The target is a protein of the nuclear transport factor 2 family from Xanthomonadales, and the sequence used may represent a single domain of it. The binder is an 81-residue minibinder.

Target sequence: MRDPRAGRIGRQGDDIAFVPRDERLHGRTLEEVAMDRDQANALWKLEERFWLGSADFYAAHLAEHALMVLPPPAGMLDRQATIESIGAGARWRRVSFEARHAVTGSPTTAVLAYMAHAERDAPGSTYRAQCSSTYVHEQGQWRLLLHQQTPTAQTDADKG

Starting binder: MSAADRELERLLENARAQRGQPGMGLSDDELEALEAAESDEEALRVIDSIFEGRGRREKEQARPNLLAFAARIRELKRRRR

Predicted starting complex, target first:
């Protein structure tokens, strides 16, 4: 008896469709397998909380072997180094995500890809990066396994 | 401005813009001290000072990352001529 992956991922109009490898679906009409809209929304909320969140949030939601692939000077950090590096103080004050994509490769794996715009201080300097995050579903929850950022041109609109 | 000057300015601007990142949070003084280091040995002393009293795993991983960052700064300064 095979252990099927966790339940079906619902269809969403905006997500890339993927047919599950579940043998029970063999021979059926092609069913677009997209991430459920509610599930995608939940993952986008987790993503925002990783940008804004505390060390306690990271400790609860990073996968055991998580890696952060950040640009210099931060670089590559494992789970423990990431948690230790997060202080109790302010991190990013706000973040927004544009050009958002949410896809799944299996019932227990999801990937977010997006352009981030983040600010730490109130004045208008904005950090911009193309990002991806890989989540795995473990023990009833989604946990971040991999996060990567590639900085893009930093925009200071109306600054010289 | 030379290509190396432009790349150095971008590198430092990006570092300052990333103060909200895990593994970062360098003050202006700390970044300046790291930029001023003239060797790996100097950079390591600055890095160890920055992370004094911080977590052991954080410091362990930050050392090579910041060392490489400081070395890149020195390389770009050499190429500005």
């Amino acid at each position: 008896m095979r252990d099927p992956r966790a339940g079906r991922i619902g269809r969403q109009g905006d997500d890339i469709a993927f047919v599950p490898r579940d043998e029970r679906l063999h021979g059926r009409t092609l069913e677009e397998v997209a991430m459920d809209r509610d599930q995608a929304n939940a993952l986008w909320k987790l993503e925002e909380r990783f940008w804004l969140g505390s060390a306690d949030f990271y400790a609860a939601h990073l996968a055991e072997h998580a890696l952060m692939v950040l640009p210099p000077p931060a670089g590559m950090l494992d789970r423990q180094a990431t948690i230790e590096s997060i202080g109790a103080g302010a991190r990013w004050r706000r973040v927004s995500f544009e050009a958002r994509h949410a896809v799944t490769g299996s019932p227990t794996t999801a990937v977010l890809a997006y352009m981030a715009h983040a600010e730490r201080d109130a004045p208008g300097s904005t950090y911009r990066a193309q990002c991806s995050s890989t989540y795995v579903h473990e023990q009833g929850q989604w946990r971040l396994l991999l996060h990567q950022q590639t900085p893009t041109a930093q925009t200071d609109a109306d600054k010289g | 401005m030379s290509a190396a000057d432009r790349e150095l300015e971008r590198l430092l601007e990006n570092a300052r813009a990333q103060r909200g990142q895990p593994g970062m949070g360098l003050s202006d003084d700390e970044l300046e001290a790291l930029e001023a280091a003239e060797s790996d040995e100097e950079a390591l002393r600055v890095i160890d000072s920055i992370f004094e009293g911080r977590g052991r795993r954080e410091k362990e991983q930050a050392r090579p990352n910041l060392l490489a960052f400081a070395a890149r700064i020195r390389e770009l300064k050499r190429r500005r001529r």

The site on the target includes a proline-rich stretch from Leu70 to Gly75, the strand and helix running on through Asp78 to Ile86, and a region around Trp92, Tyr127 and Gln149. The binder approaches it with helix 1, the following loop and helix 4. Each candidate is made from the running best and compared with it. Nothing here is measured: the structures and outcomes are all computed predictions.

## Candidate 1: Q18F

Q18F, in binder helix 1, is predicted to destabilize the complex. Gln18 rests against the target's Pro71 and Tyr127 and hydrogen-bonds to the backbone of Pro72. Phenylalanine keeps the packing and also reaches Leu70 and Pro73, but its ring cannot make that bond. The position appears to suit a flexible amide better than a rigid ring.

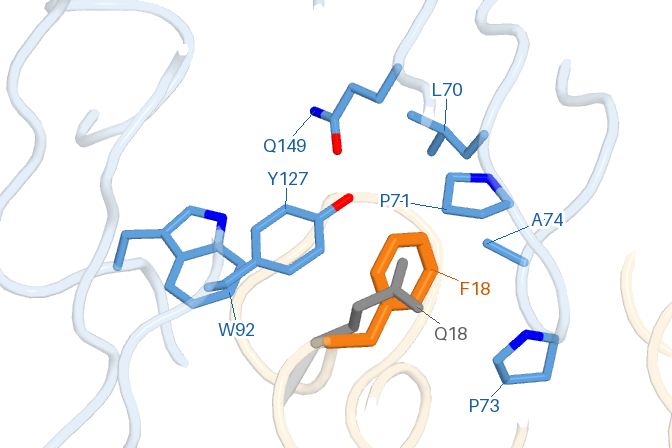
Q18F near the target's Leu70, Pro71, Pro73 and Tyr127, with the old side chain gray, the new one orange and target residues blue. These views use one predicted model apiece and draw its polar contacts as dashes; the text counts only contacts that most of the models share.

## Candidate 2: Q21S

The loop substitution Q21S is predicted to be beneficial. Gln21 lies against the target's Trp92 and hydrogen-bonds to Tyr127 and Gln149, whereas the shorter serine bonds to Trp92 and Gln149. Binder Asn14 and Pro22 gain contacts with target Pro151 and Tyr58, respectively, although Ala15 leaves Pro73. A small hydroxyl side chain may let the loop settle while still satisfying polar partners. This candidate becomes the running best.

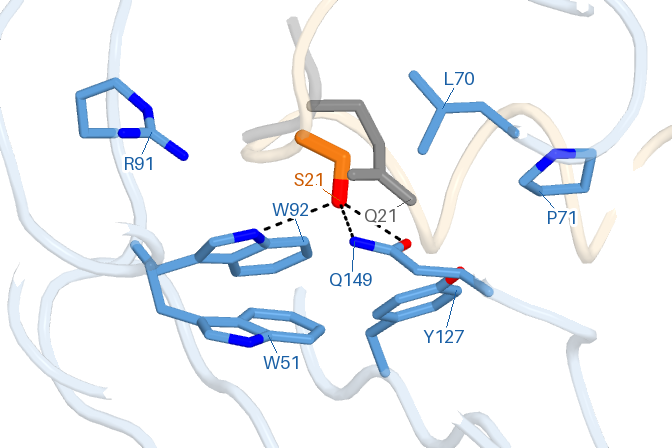
Q21S among the target's Trp92, Tyr127 and Gln149.

## Candidate 3: G55A and L66N

Together, G55A and L66N are predicted to be neutral. In the loop before helix 4, Ala55 touches the target's Glu84, which glycine only grazes. Within that helix, Asn66 gives up most of leucine's contact with target Pro73. The effects may cancel, or both may be small. Neither substitution is kept.

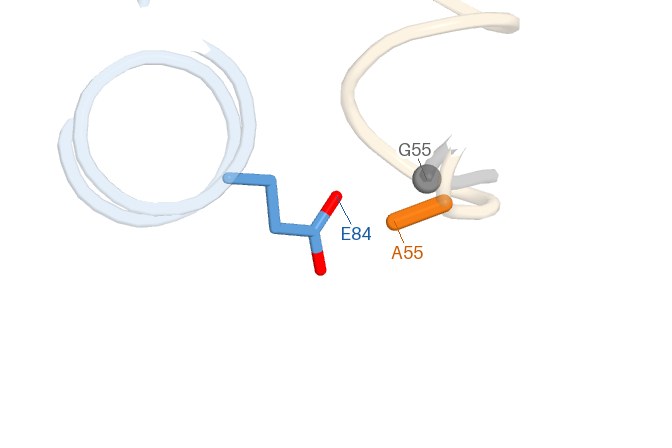
G55A beside the target's Glu84.

## Candidate 4: Q18H and R56N

Pairing Q18H with R56N is predicted to destabilize the complex strongly. His18 contacts the target's Pro71, Tyr127 and Pro151 but, like phenylalanine, lacks glutamine's hydrogen bond to the Pro72 backbone. Binder residue 56, in helix 4, only brushes target Glu84 as either arginine or asparagine. The visible change suggests position 18 as a cause, though R56N may contribute.

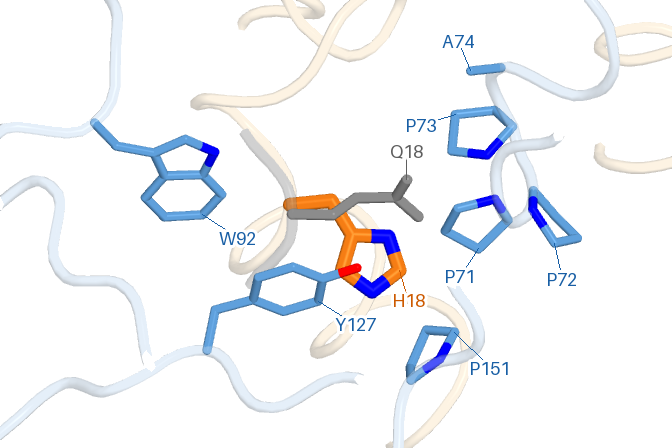
Q18H beside the target's Pro71, Pro72, Tyr127 and Pro151.

## Candidate 5: K59R

For K59R, the prediction is neutral. Neither lysine nor arginine at this helix 4 position makes a lasting contact with the target, and the positive charge is conserved, so the interface probably has little way to distinguish them. The running best keeps Lys59.

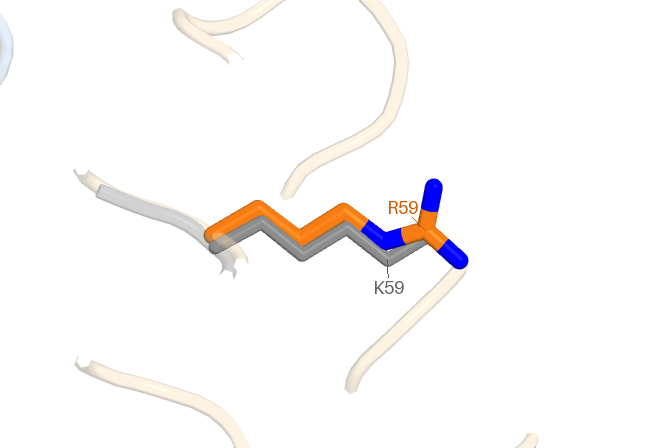
K59R, with no target residue close enough to be drawn.

## Candidate 6: M24P and N65Y

M24P combined with N65Y is predicted to stabilize the complex. In the binder loop, Met24 touches the target's Pro73, while Pro24 meets Ala74. In helix 4, Asn65 hydrogen-bonds to the Ala74 backbone; tyrosine gives up that bond and lies across target Gly75 and Met76.

Glycine leaves the target backbone exposed, offering a plausible resting place for a flat ring, and proline may stiffen the binder loop. The credit cannot be divided, and both substitutions enter the running best.

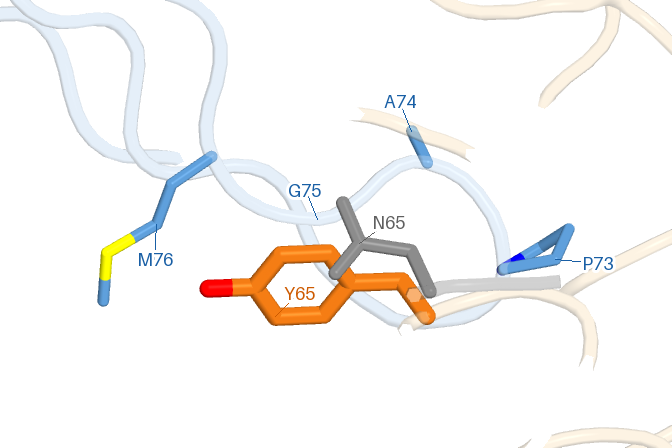
N65Y beside the target's Ala74, Gly75 and Met76.

## Candidate 7: Q18F

On the new background, Q18F is predicted to be strongly deleterious. Gln18 contacts the target's Tyr127, and phenylalanine extends this to Leu70, Pro71 and Ala74. The Pro72 hydrogen bond is absent from this model of the running best, so the listed contacts do not explain the penalty. Wider hydrophobic contact need not mean a better fit.

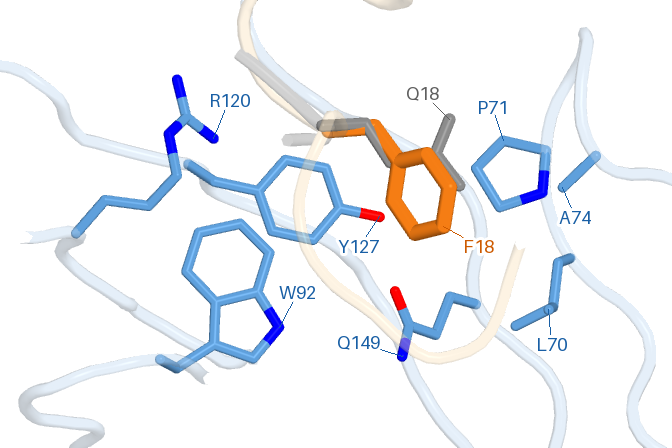
Q18F among the target's Leu70, Pro71, Ala74 and Tyr127.

## Candidate 8: G55S and R57D

The pair G55S and R57D is predicted to be deleterious. Ser55 gains a hydrogen bond to the target's Glu84, but Asp57 loses all steady contact. The original Arg57, in helix 4, forms a salt bridge with target Asp78, lies along Gln80 and Ala81, and bonds to Glu84 through its backbone. Neighboring binder residues Glu58 and Gln61 also lose contacts. Placing a carboxylate near this acidic surface is the likelier cause, although it is not tested alone.

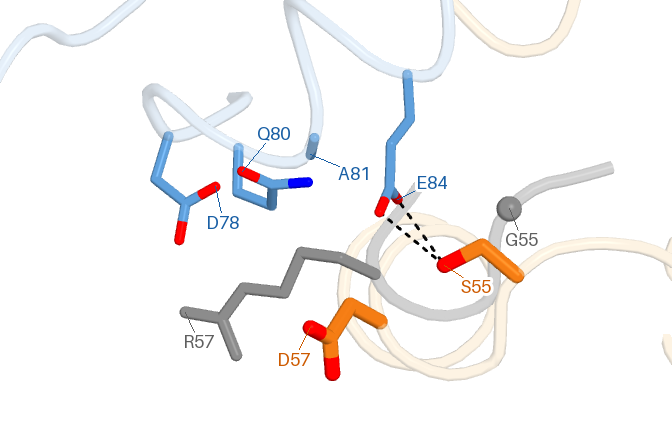
R57D and G55S facing the target's Asp78, Gln80, Ala81 and Glu84.

## Candidate 9: E13R and R54Y

A large destabilization is predicted for E13R with R54Y. In the running best, Glu13 of helix 1 forms a salt bridge with the target's Lys159, and loop residue Arg54 touches target Ala88. The candidate cannot be placed reliably on the target, so its contacts are unknown. Charge reversal opposite Lys159 could contribute, as could the loss of Arg54.

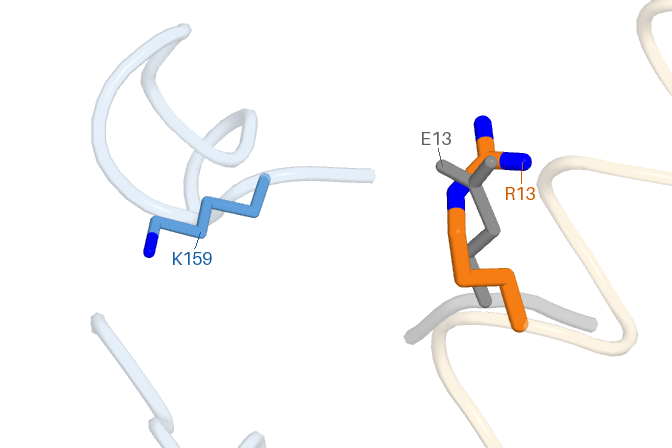
E13R near the target's Lys159.

## Candidate 10: S21Q and Y65V

S21Q together with Y65V is predicted to destabilize the complex markedly. In this model of the running best, Ser21 sits by the target's Ile86 and Gly89, with hydrogen bonds along Ala90 to Trp92. Glutamine returns to its original partners, Trp92, Tyr127 and Gln149. Val65 touches target Pro72, Pro73 and Gly75 but misses Met76, and binder Phe69 loses both prolines. Undoing the favorable serine probably costs something, and a short, branched valine may replace the ring poorly.

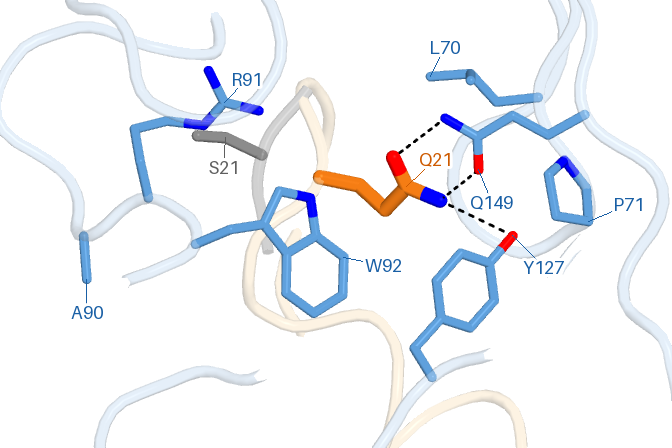
S21Q near the target's Ala90, Arg91, Trp92, Tyr127 and Gln149.

## Candidate 11: R56K and L66Q

Though chemically modest, R56K with L66Q is predicted to be highly deleterious. Beforehand, the backbone of Arg56 bonds to the target's Glu84 and Leu66 rests on Pro73; afterward, no dependable binding arrangement emerges. These contacts do not readily explain so large an effect, since lysine retains the backbone and charge, and a polar residue at 66 is tolerated in candidate 3.

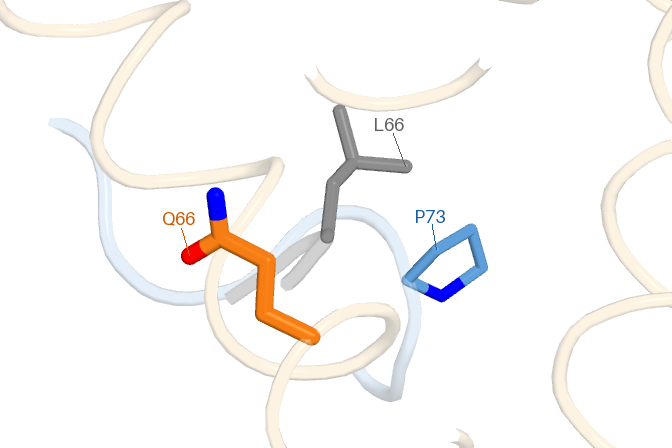
L66Q near the target's Pro73, with the candidate overlaid on the earlier design's pose.

## Candidate 12: S21D and L66P

The combination of S21D and L66P is predicted to destabilize the complex severely. Ser21 had contacts from the target's Ile86 to Trp92, and Leu66 with Pro73, but the candidate's position on the target is uncertain. Aspartate would bring a charge into a close-fitting site and cannot donate serine's side-chain hydrogen bond. Proline lacks a backbone NH and may distort helix 4. Either could account for the result.

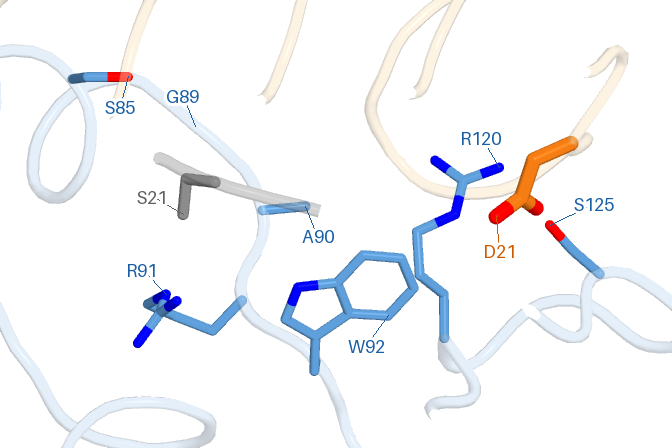
S21D near the target's Ala90, Arg91 and Trp92, superimposed on the earlier design's pose.

## Candidate 13: G55P and R56N

G55P plus R56N is predicted to be deleterious. Pro55 makes fuller contact with the target's Glu84 than glycine does, but binder residues 56 and 57 lose their backbone hydrogen bonds to it, and Gln61 leaves target Leu77. Backbone NH groups at the start of a helix are good partners for a carboxylate, and either substitution might shift them out of position.

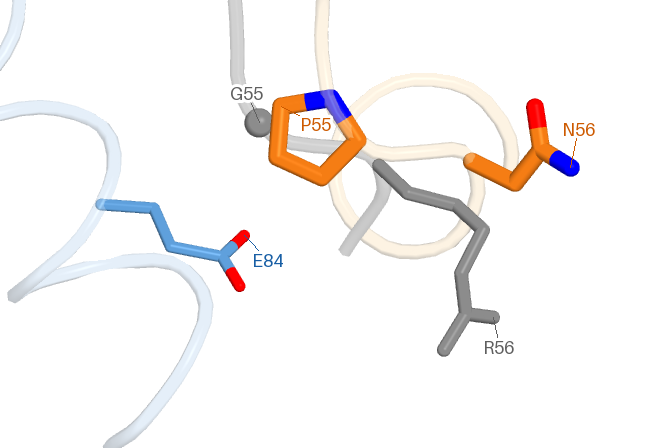
G55P and R56N beside the target's Glu84.

## Candidate 14: S21W

On its own, S21W is predicted to be strongly destabilizing. Tryptophan reaches the target's Phe50, Trp51, Tyr58, Trp92, His147 and Gln149, but the hydrogen bonds made by Ser21 and its backbone disappear. Aromatic neighbors might seem ideal for an indole, yet accommodating its bulk probably displaces the binder loop and sacrifices polar pairing.

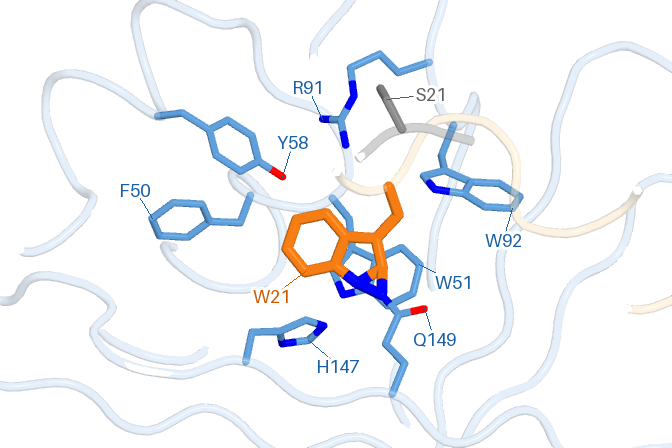
S21W among the target's Phe50, Trp51, Tyr58, Trp92, His147 and Gln149.

## Candidate 15: E58L and A62S

In helix 4, E58L and A62S are jointly predicted to be beneficial. Glu58 contacts the target's Ala81 and hydrogen-bonds to Ser85. Leucine forfeits that bond but stays against both residues, keeps the backbone bond to Glu84 and adds contact with Leu77. It also removes a negative charge near Glu84. Residue 62 remains marginal, skimming target Ala74 as alanine and Leu77 as serine. Leucine is thus the more plausible contributor, though it is not isolated. Both substitutions pass into the running best.

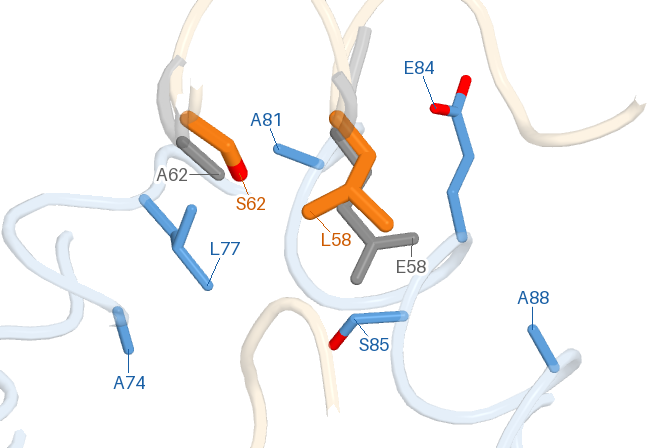
E58L and A62S near the target's Ala74, Leu77, Ala81, Glu84 and Ser85.

## Candidate 16: P24M and Y65L

With P24M and Y65L, the complex is predicted to be greatly destabilized. Pro24 touches the target's Ala74, whereas methionine finds no consistent partner. Tyr65 spans target Ala74, Gly75 and Met76, while leucine reaches only Gly75. Both changes reduce coverage of the same stretch, which may explain the loss without revealing which matters more.

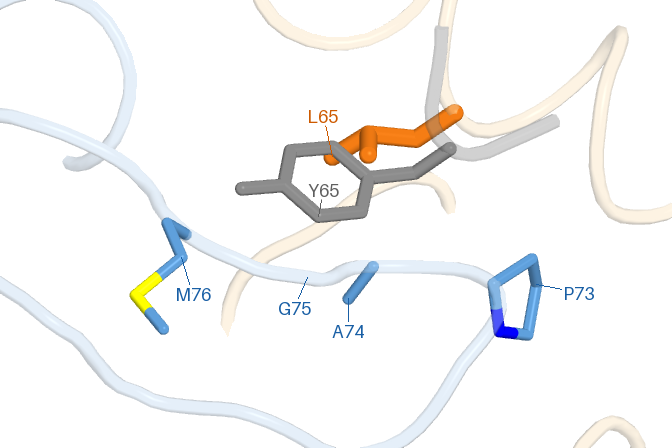
Y65L beside the target's Ala74, Gly75 and Met76.

## Candidate 17: S21Q and Y65N

Restoring the starting residues through S21Q and Y65N is predicted to destabilize the complex. Gln21 touches the target's Trp51 and Trp92 and keeps the hydrogen bond to Gln149, but lacks serine's bond to Trp92. Asn65 recovers its bond to the Ala74 backbone while leaving Gly75 and Met76, and binder Leu58 loses target Leu77. The outcome is consistent with a preference for serine at 21, tyrosine at 65, or both.

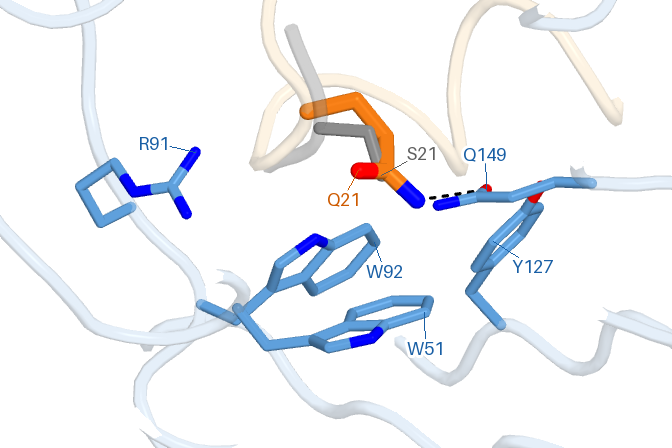
S21Q near the target's Trp51, Trp92 and Gln149.

## The resulting design

The overall best is candidate 15, carrying Q21S, M24P, E58L, A62S and N65Y. It is predicted to form a much more stable complex than the starting binder, and its interface is modelled with confidence.

Final binder: MSAADRELERLLENARAQRGSPGPGLSDDELEALEAAESDEEALRVIDSIFEGRGRRLKEQSRPYLLAFAARIRELKRRRR

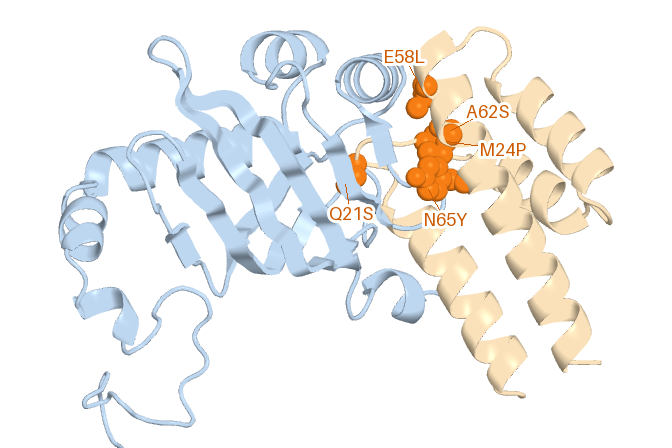
The final complex, with the target pale blue, the binder pale orange and side chains that differ from the start shown as orange spheres.

The predictions favor a compact binder loop with a small, uncharged hydrogen-bonding residue at 21, facing the target's Trp92 and Gln149. Around this serine, Gly20 and Gly23 supply backbone hydrogen bonds and Pro22 fits against target Leu70, Thr82 and Ile86. Nearby, glutamine at 18 is preferred beside target Pro72 and Tyr127. These choices at 18 and 21 have the firmest support, because single substitutions test them.

Along helix 4, the predictions favor a positive Arg57 opposite target Asp78, a nonpolar Leu58 against Leu77 and Ala81, and backbone groups positioned to meet Glu84. Gln61 adds a hydrogen bond to the Asp78 backbone. The target's Pro72 to Met76 stretch appears best covered by rings and nonpolar side chains, supplied by binder Pro24, Tyr65, Leu66 and Phe69. The preferences at 24, 57, 58 and 65 rest on paired substitutions and are less certain.

The changes to avoid, according to the predictions, are aromatic rings at 18 and bulky residues at 21, and probably also acidic side chains facing Asp78 and Glu84, proline within helix 4, and smaller replacements for Tyr65.